The target is an AsnC family transcriptional regulator from Gammaproteobacteria, possibly a single domain of it. Its binding site combines a largely hydrophobic helical surface with neighbouring strands and loops.

Target sequence: MQPAPEMDARDRRILRLLQENGRLTNADLAEKVNLSPSACLRRVRQLEDSGVIERYAALLSRDVLHQDGTAIIFMRMERQNPDIFRAFEEAVHEIPEVMECYLMAGEADYMLKVVYTDAKDFERIYVGSLLRLPGVAGTQSHLALRRVYSSPTLPI

Starting minibinder, 64 residues: SYEEFFRIFFTLLSGMSDEEAFRAFIEELNELEERLGVNSEHGRRILEEFAQAFFEFLRERQRQ

Backbone model:
Amino acid sequence: MQPAPEMDARDRRILRLLQENGRLTNADLAEKVNLSPSACLRRVRQLEDSGVIERYAALLSRDVLHQDGTAIIFMRMERQNPDIFRAFEEAVHEIPEVMECYLMAGEADYMLKVVYTDAKDFERIYVGSLLRLPGVAGTQSHLALRRVYSSPTLPI
Amino acid sequence: SYEEFFRIFFTLLSGMSDEEAFRAFIEELNELEERLGVNSEHGRRILEEFAQAFFEFLRERQRQ
Repeated sequence: MQPAPEMDARDRRILRLLQENGRLTNADLAEKVNLSPSACLRRVRQLEDSGVIERYAALLSRDVLHQDGTAIIFMRMERQNPDIFRAFEEAVHEIPEVMECYLMAGEADYMLKVVYTDAKDFERIYVGSLLRLPGVAGTQSHLALRRVYSSPTLPI
Repeated sequence: SYEEFFRIFFTLLSGMSDEEAFRAFIEELNELEERLGVNSEHGRRILEEFAQAFFEFLRERQRQ
């Protein structure tokens, strides 16, 4: 059982700065939050050890990589059965093109965010993966025409 | 038959750009799923055939 993290205003500033630039050196970060380098390092390690900082990763440009296609797919399950939902979730997790999957309140049971490069790529994903998902009664697919905004940062 | 339905549908797409055709395909796919259901083998086969036929339609246009 992990203890709940206690965070003060300096911890929150550290997190905000790291969300903007995870490659900040400890020295630069310490200067920006007005701490000694040793105090800053200790706080950062505490935030990492507690799990508040989950991991570090590079964010890639979908525009530069020409991977602009996004489909929002709502799925309705055959039954409200925990075993069926578990099997579905395990199968969805194996599909690398499914970037997000949410269990929904309301008419649809799941919402999937699927990325693709073109129509040929979408057909491959649909036939090869999405149609084979277990327990699905119906789907509705909606193409995102433009990615207006997507932010990886939490407002803290 | 579904083969005749596909032929008629893809004829309607022939005047569209690839992007317009893809949007029309997705819209029709949603309608087909509603009528057929994805939870029957018959329905899944027809949906799979429809998606594969659309890919072939796009491929034939690019070969021209």

The binder's second and third helices lie against target Ala119 to Leu131, while its second helix and the following loop meet the target strand from Ala137 to Leu143. All structures and outcomes here are computed, and none is measured experimentally. Each variant is made from the incumbent, the best design so far, and its edits are carried forward only if it ranks better.

## Variant 1: N39S

Binder Asn39, in the loop, rests against target Glu78 and Ala137. Predicted affinity is essentially unchanged with N39S. Serine still reaches Glu78, suggesting that the lost Ala137 contact contributes little.

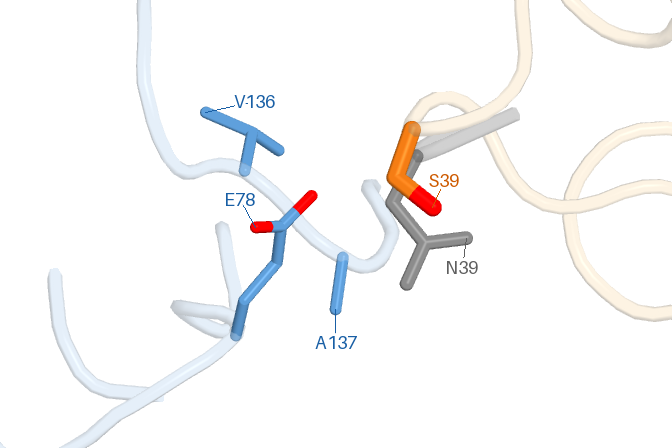
N39S, with the old side chain in gray, the new one in orange, and target Glu78, Val136 and Ala137 in blue. Dashes in these pictures mark polar contacts in a single prediction; some don't hold up in repeat predictions, and the text doesn't count them.

## Variant 2: S1G

S1G alters the binder's first residue, which has no steady contact with the target. The variant ranks about level with the incumbent. Glycine finds no partner either, as expected for a terminus outside the interface.

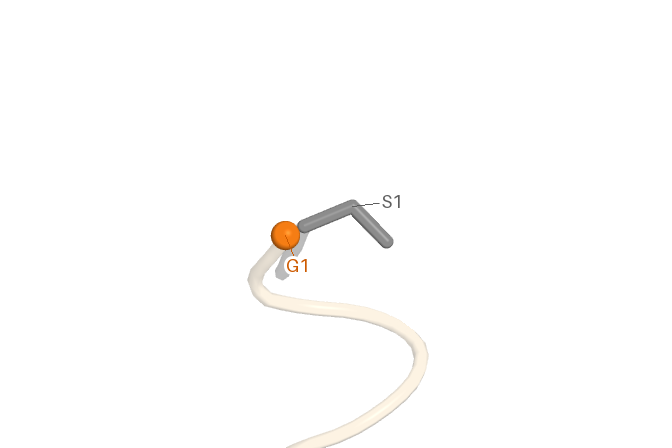
S1G, with no target residue near enough to draw.

## Variant 3: E48N

Glu48, in the binder's third helix, contacts target Val127 and Leu131 and forms a salt bridge with Arg132. E48N is predicted to weaken binding. The binder cannot be placed reliably, so loss of charge and reach is only a possible explanation.

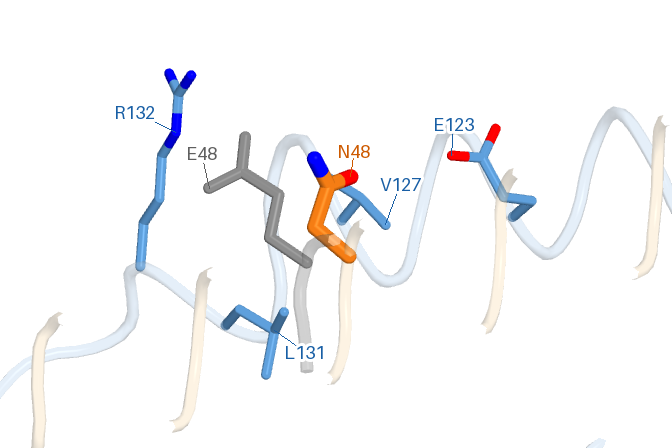
E48N beside target Glu123, Val127, Leu131 and Arg132.

## Variant 4: A51E

A51E replaces a third-helix alanine that sits against target Tyr126. Predicted affinity decreases. The modelled arrangement is uncertain, but a larger, charged side chain probably fits poorly where a methyl group meets the aromatic ring.

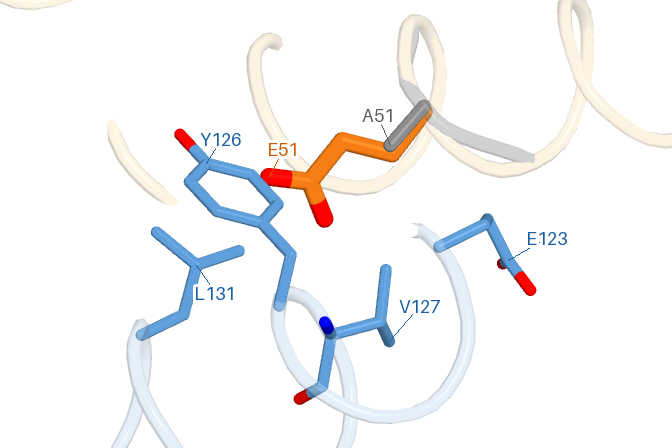
A51E laid onto the earlier design's pose, with target Glu123, Tyr126, Val127 and Leu131.

## Variant 5: F22I

Phe22, in the binder's second helix, nestles among target Tyr116, Ala119, Phe122 and Leu143. The F22I variant ranks worse. No dependable binding geometry emerges, though branched isoleucine plausibly cannot cover this hydrophobic patch as a flat ring does.

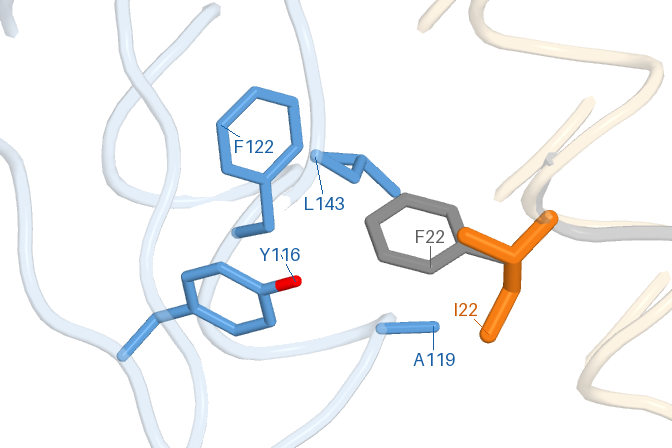
F22I with target Tyr116, Ala119, Phe122 and Leu143.

## Variant 6: E33H

Binder Glu33, in the second helix, hydrogen-bonds to target Tyr126 and to the side chain and backbone of Thr139. E33H is predicted to stabilize the complex and is carried forward.

Histidine keeps the Tyr126 bond and lies against both residues, without the bonds to Thr139. Binder Glu34 gains a hydrogen bond to target Gln140, while the loop loses contacts with target Gly138 and Glu78. Ring packing and the new bond may outweigh these losses.

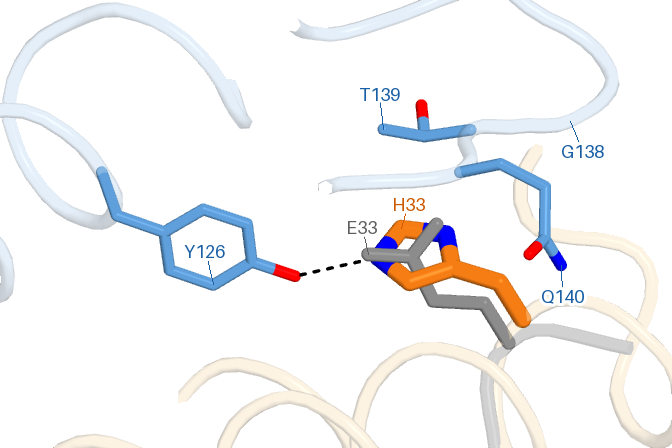
E33H with target Tyr126, Gly138, Thr139 and Gln140.

## Variant 7: G37N and Q52R

G37N changes a loop glycine that grazes target Ala137, and Q52R changes a third-helix glutamine at the fringe of target Glu123 and Val127. Predicted affinity increases, and both edits enter the incumbent.

Binder Asn37 only brushes target Val136 and Ala137, and Arg52 approaches the like charge of target Arg132. The benefit may be indirect, since binder His33 gains hydrogen bonds to target Thr139 and the backbone of binder Asn30 gains one to target Gln140. Neither edit can be credited alone.

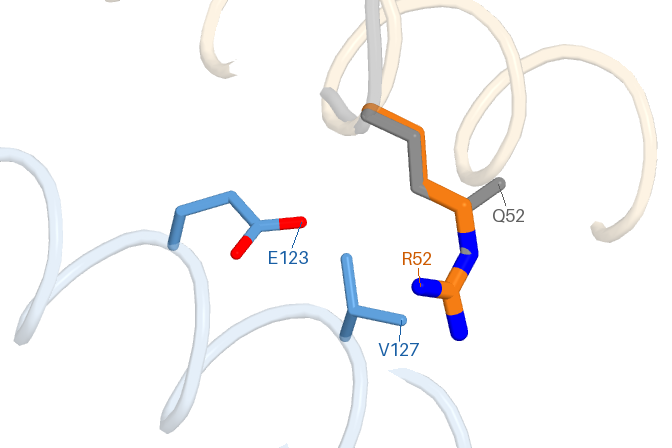
Q52R with target Glu123 and Val127.

## Variant 8: E27A

Binder Glu27 lies in the second helix without a lasting target partner. E27A leaves predicted binding about the same. Alanine also stays clear of the target, so this side chain appears dispensable.

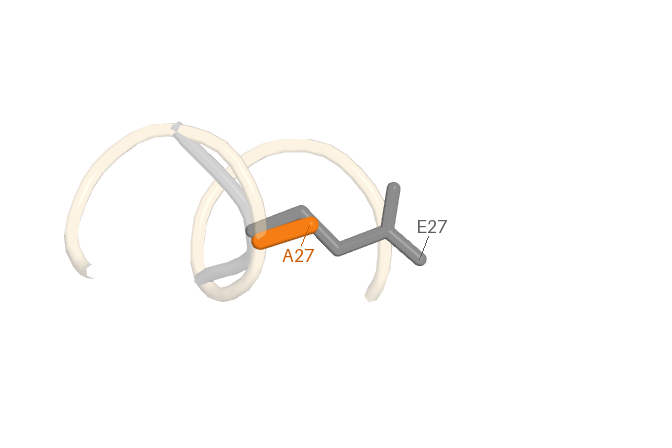
E27A, with no target residue close enough to show.

## Variant 9: F22Y

F22Y adds a hydroxyl to the binder ring that contacts target Tyr116, Ala119, Phe122 and Leu143. The variant is predicted to bind far worse. Tyrosine retains only Ala119 and Leu143, and the recently gained hydrogen bonds to target Thr139 and Gln140 disappear. The hydrophobic patch probably cannot accommodate the hydroxyl without shifting the helix.

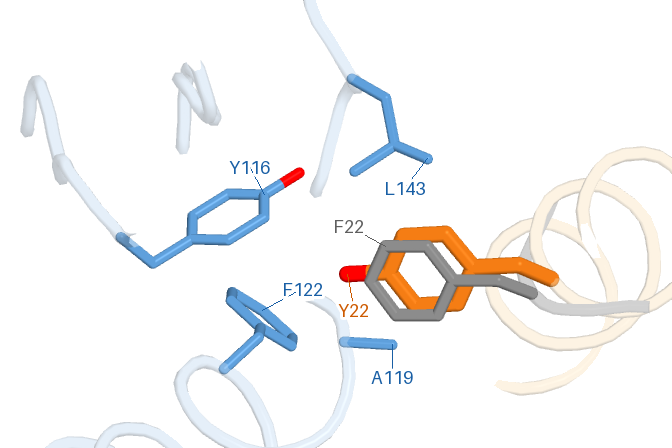
F22Y among target Tyr116, Ala119, Phe122 and Leu143.

## Variant 10: H33E

Binder His33 now hydrogen-bonds to target Tyr126 and Thr139, and H33E restores the original glutamate. The reversion ranks worse, so histidine stays. Glutamate makes the same bonds, and the binder even adds contacts with target Gly135 and Leu131. The contacts do not explain this result.

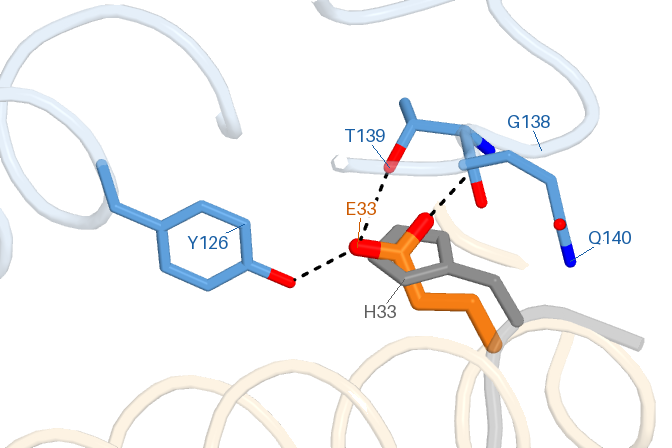
H33E with target Tyr126, Gly138, Thr139 and Gln140.

## Variant 11: N39R and L47Y

N39R replaces a loop asparagine that now hydrogen-bonds to target Glu78 and, backbone to backbone, to Val136. L47Y replaces a third-helix leucine resting on target Leu131. Together they are predicted to destabilize the complex greatly. The binder's position becomes uncertain; either larger side chain might crowd the interface, but their effects cannot be separated.

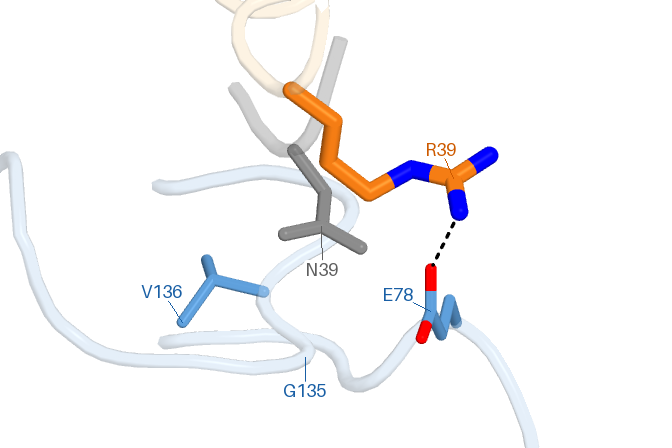
N39R with target Glu78, Gly135 and Val136.

## Variant 12: H33Y

H33Y puts a larger ring in place of the histidine that links target Tyr126 and Thr139. Predicted affinity decreases sharply. The complex has no reliable geometry, but tyrosine may be too long to reproduce the hydrogen bonds available to both histidine and glutamate.

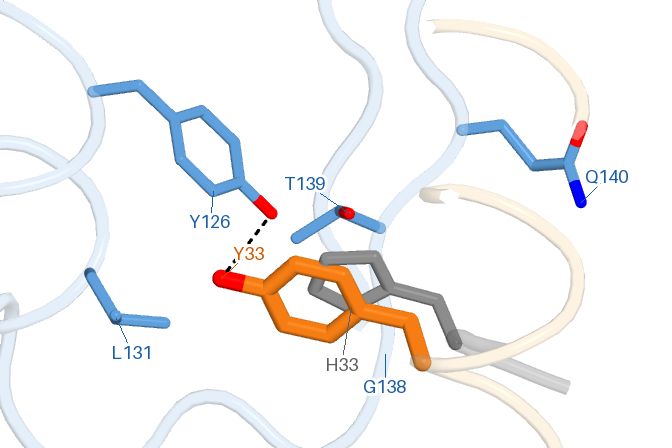
H33Y with target Tyr126, Leu131, Gly138, Thr139 and Gln140.

## Variant 13: F22L

F22L substitutes leucine for the ring seated against target Tyr116, Ala119, Phe122 and Leu143. This variant ranks far worse. Leucine reaches only Leu143, and binder Ile26 loses target Phe122 and Ser141, although the third helix adds contacts. With isoleucine and tyrosine also disfavored, the patch seems to need both the shape and the nonpolar character of phenylalanine.

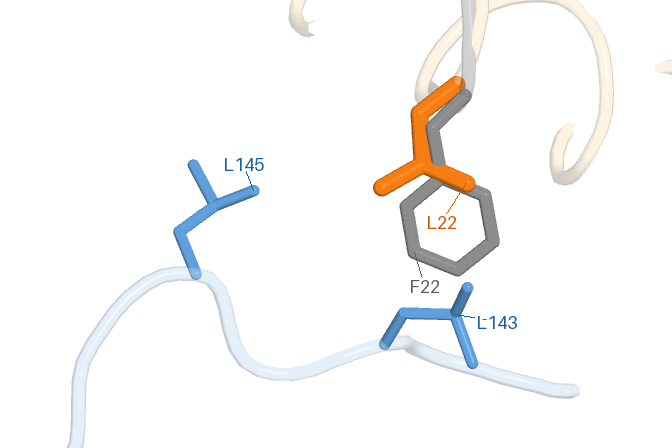
F22L, with the old binder laid onto the new pose, beside target Leu143 and Leu145.

## Variant 14: V38A

Binder Val38, in the loop, touches target Leu131 and Ala137 and shares a backbone hydrogen bond with the latter. V38A is predicted to strengthen binding greatly and joins the incumbent.

Alanine gives up the packing but keeps the backbone bond, while binder Asn39 gains contact with target Gly135 and a hydrogen bond to its backbone. A smaller side chain probably lets the loop settle more favorably against the target.

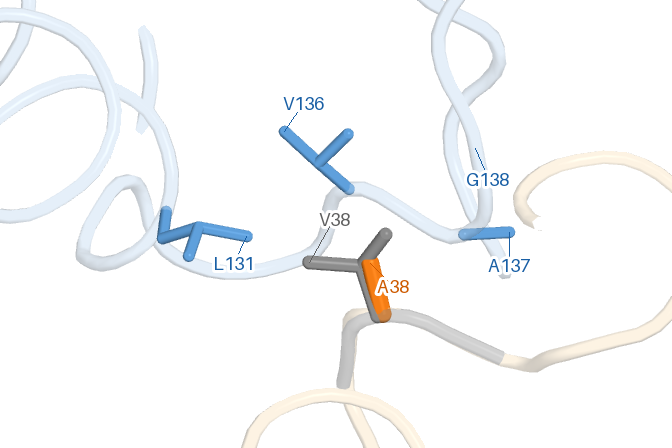
V38A with target Leu131, Val136, Ala137 and Gly138.

## Variant 15: A38I and R59W

A38I enlarges the loop residue whose backbone bonds to target Ala137, and R59W replaces a third-helix arginine that forms a salt bridge with target Glu123. The pair is predicted to bind far worse.

Isoleucine contacts target Leu131, Val136 and Ala137 but loses the backbone bond, and the hydrogen bonds of binder Asn39 rearrange. Tryptophan finds no steady partner. Loop displacement, the missing salt bridge or both could be responsible.

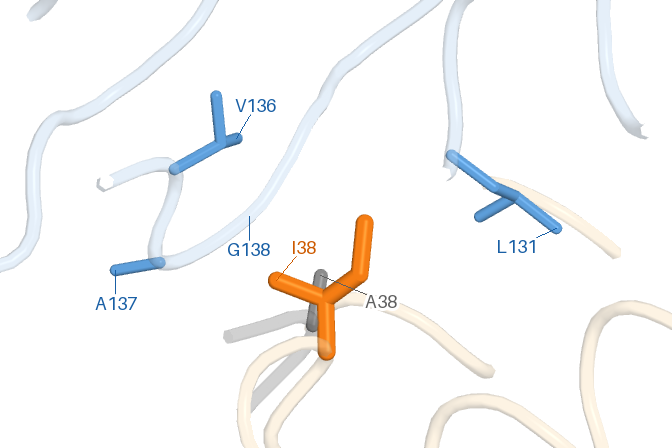
A38I with target Leu131, Val136, Ala137 and Gly138.

## Variant 16: N30S

Binder Asn30, in the second helix, lies against target Gln140 and Ser141 and hydrogen-bonds with both. With N30S, predicted affinity decreases steeply. Serine still touches Gln140 and bonds to the Ser141 backbone, but the binder loses its hydrogen bonds to Gln140 and to the target Thr139 backbone. Asparagine likely supports the wider polar network along this strand.

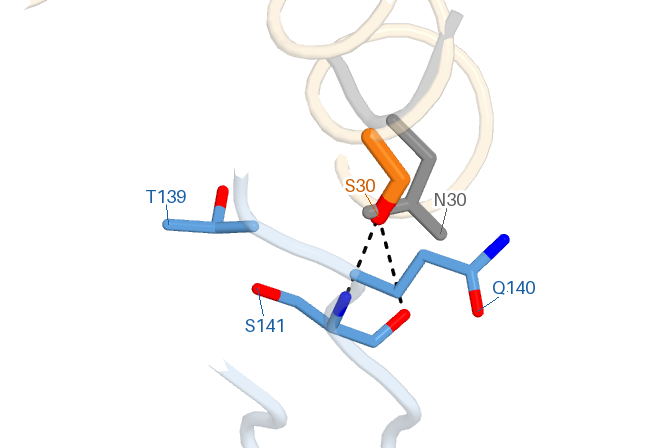
N30S with target Thr139, Gln140 and Ser141.

## Variant 17: F55G

F55G removes a third-helix ring that contacts target Ala119 and Glu123. The variant ranks better and becomes the incumbent. Glycine scarcely reaches Glu123, but binder Phe54 and Leu58 now meet target Ala119, and binder Glu48 regains target Leu131. Removing bulk may let the helix sit closer, despite glycine's usual cost to helix stability.

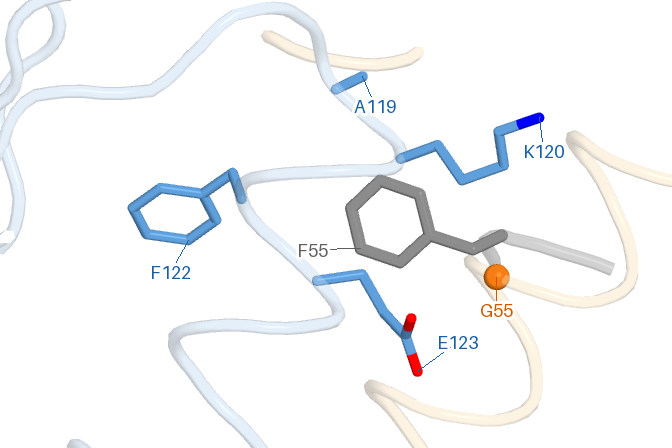
F55G with target Ala119, Lys120, Phe122 and Glu123.

## Variant 18: E48A and R52G

E48A trims a glutamate touching target Val127 and Leu131, and R52G removes an arginine side chain resting on Val127. The ranking hardly moves, and neither edit is kept. Both new residues make only glancing contacts, while binder Arg44 gains a possibly compensating hydrogen bond to the target Leu131 backbone. Glutamate is thus not essential in this setting, so lost charge and reach may not explain the E48N result.

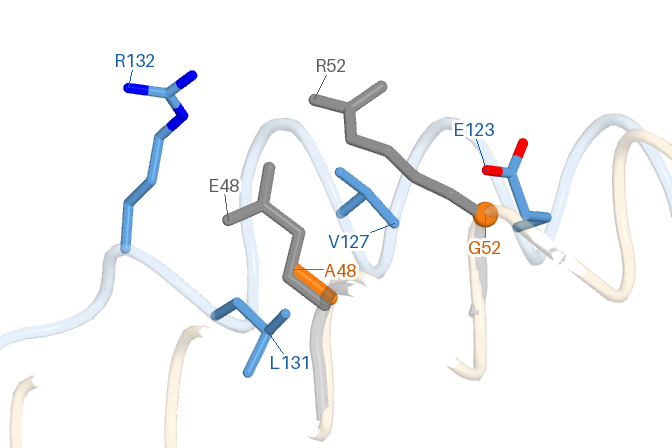
E48A and R52G with target Glu123, Val127, Leu131 and Arg132.

## Variant 19: E34D

Binder Glu34, in the second helix, hydrogen-bonds to target Gln140. E34D has no clear effect on predicted affinity, and the incumbent stands. Aspartate makes the same bond, suggesting that either length serves.

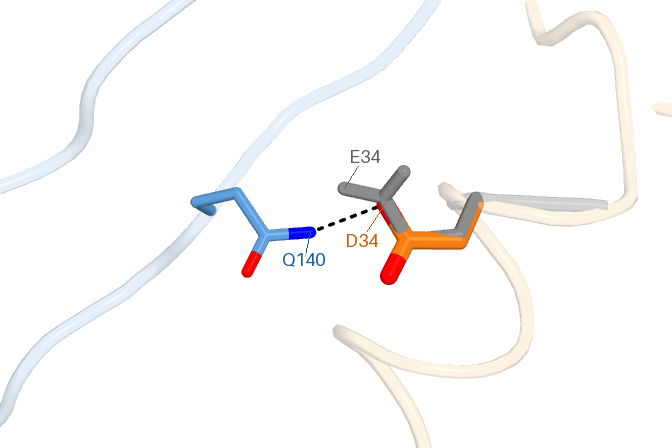
E34D with target Gln140.

## The resulting design

The best design overall is variant 17, which carries E33H, G37N, V38A, Q52R and F55G. It is predicted to bind far better than the starting design, and its interface is modelled with confidence.

Final sequence: SYEEFFRIFFTLLSGMSDEEAFRAFIEELNELHERLNANSEHGRRILEEFARAFGEFLRERQRQ

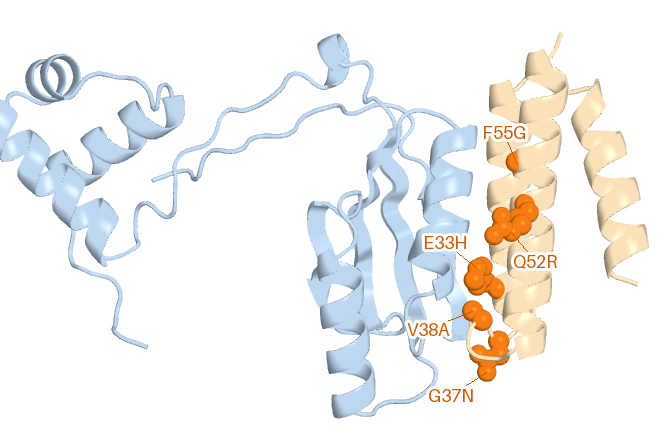
The final complex, with the target in pale blue, the binder in pale orange and side chains that differ from the start as orange spheres.

## What the target wants from a binder

The predictions favor phenylalanine at binder position 22, against target Tyr116, Ala119, Phe122 and Leu143, with binder Phe25, Ile26 and Leu29 extending the hydrophobic face. They also favor binder Asn30 and His33, hydrogen-bonded to target Tyr126 and the strand from Thr139 to Ser141. Either acidic residue suits binder position 34.

Small side chains are favored at binder positions 38 and 55. These apparently let the loop, including Asn39, bond to the target backbone, and let binder Phe54 and Leu58 reach target Ala119. Binder Leu47 and Ala51 supply further nonpolar contact, with target Leu131 and Tyr126 respectively.

Within the binder, the predictions disfavor isoleucine, leucine or tyrosine at 22, serine at 30, tyrosine or glutamate at 33, asparagine at 48 and glutamate at 51. Added bulk at 38 or 39 also warrants caution, although those enlargements appear only alongside other edits.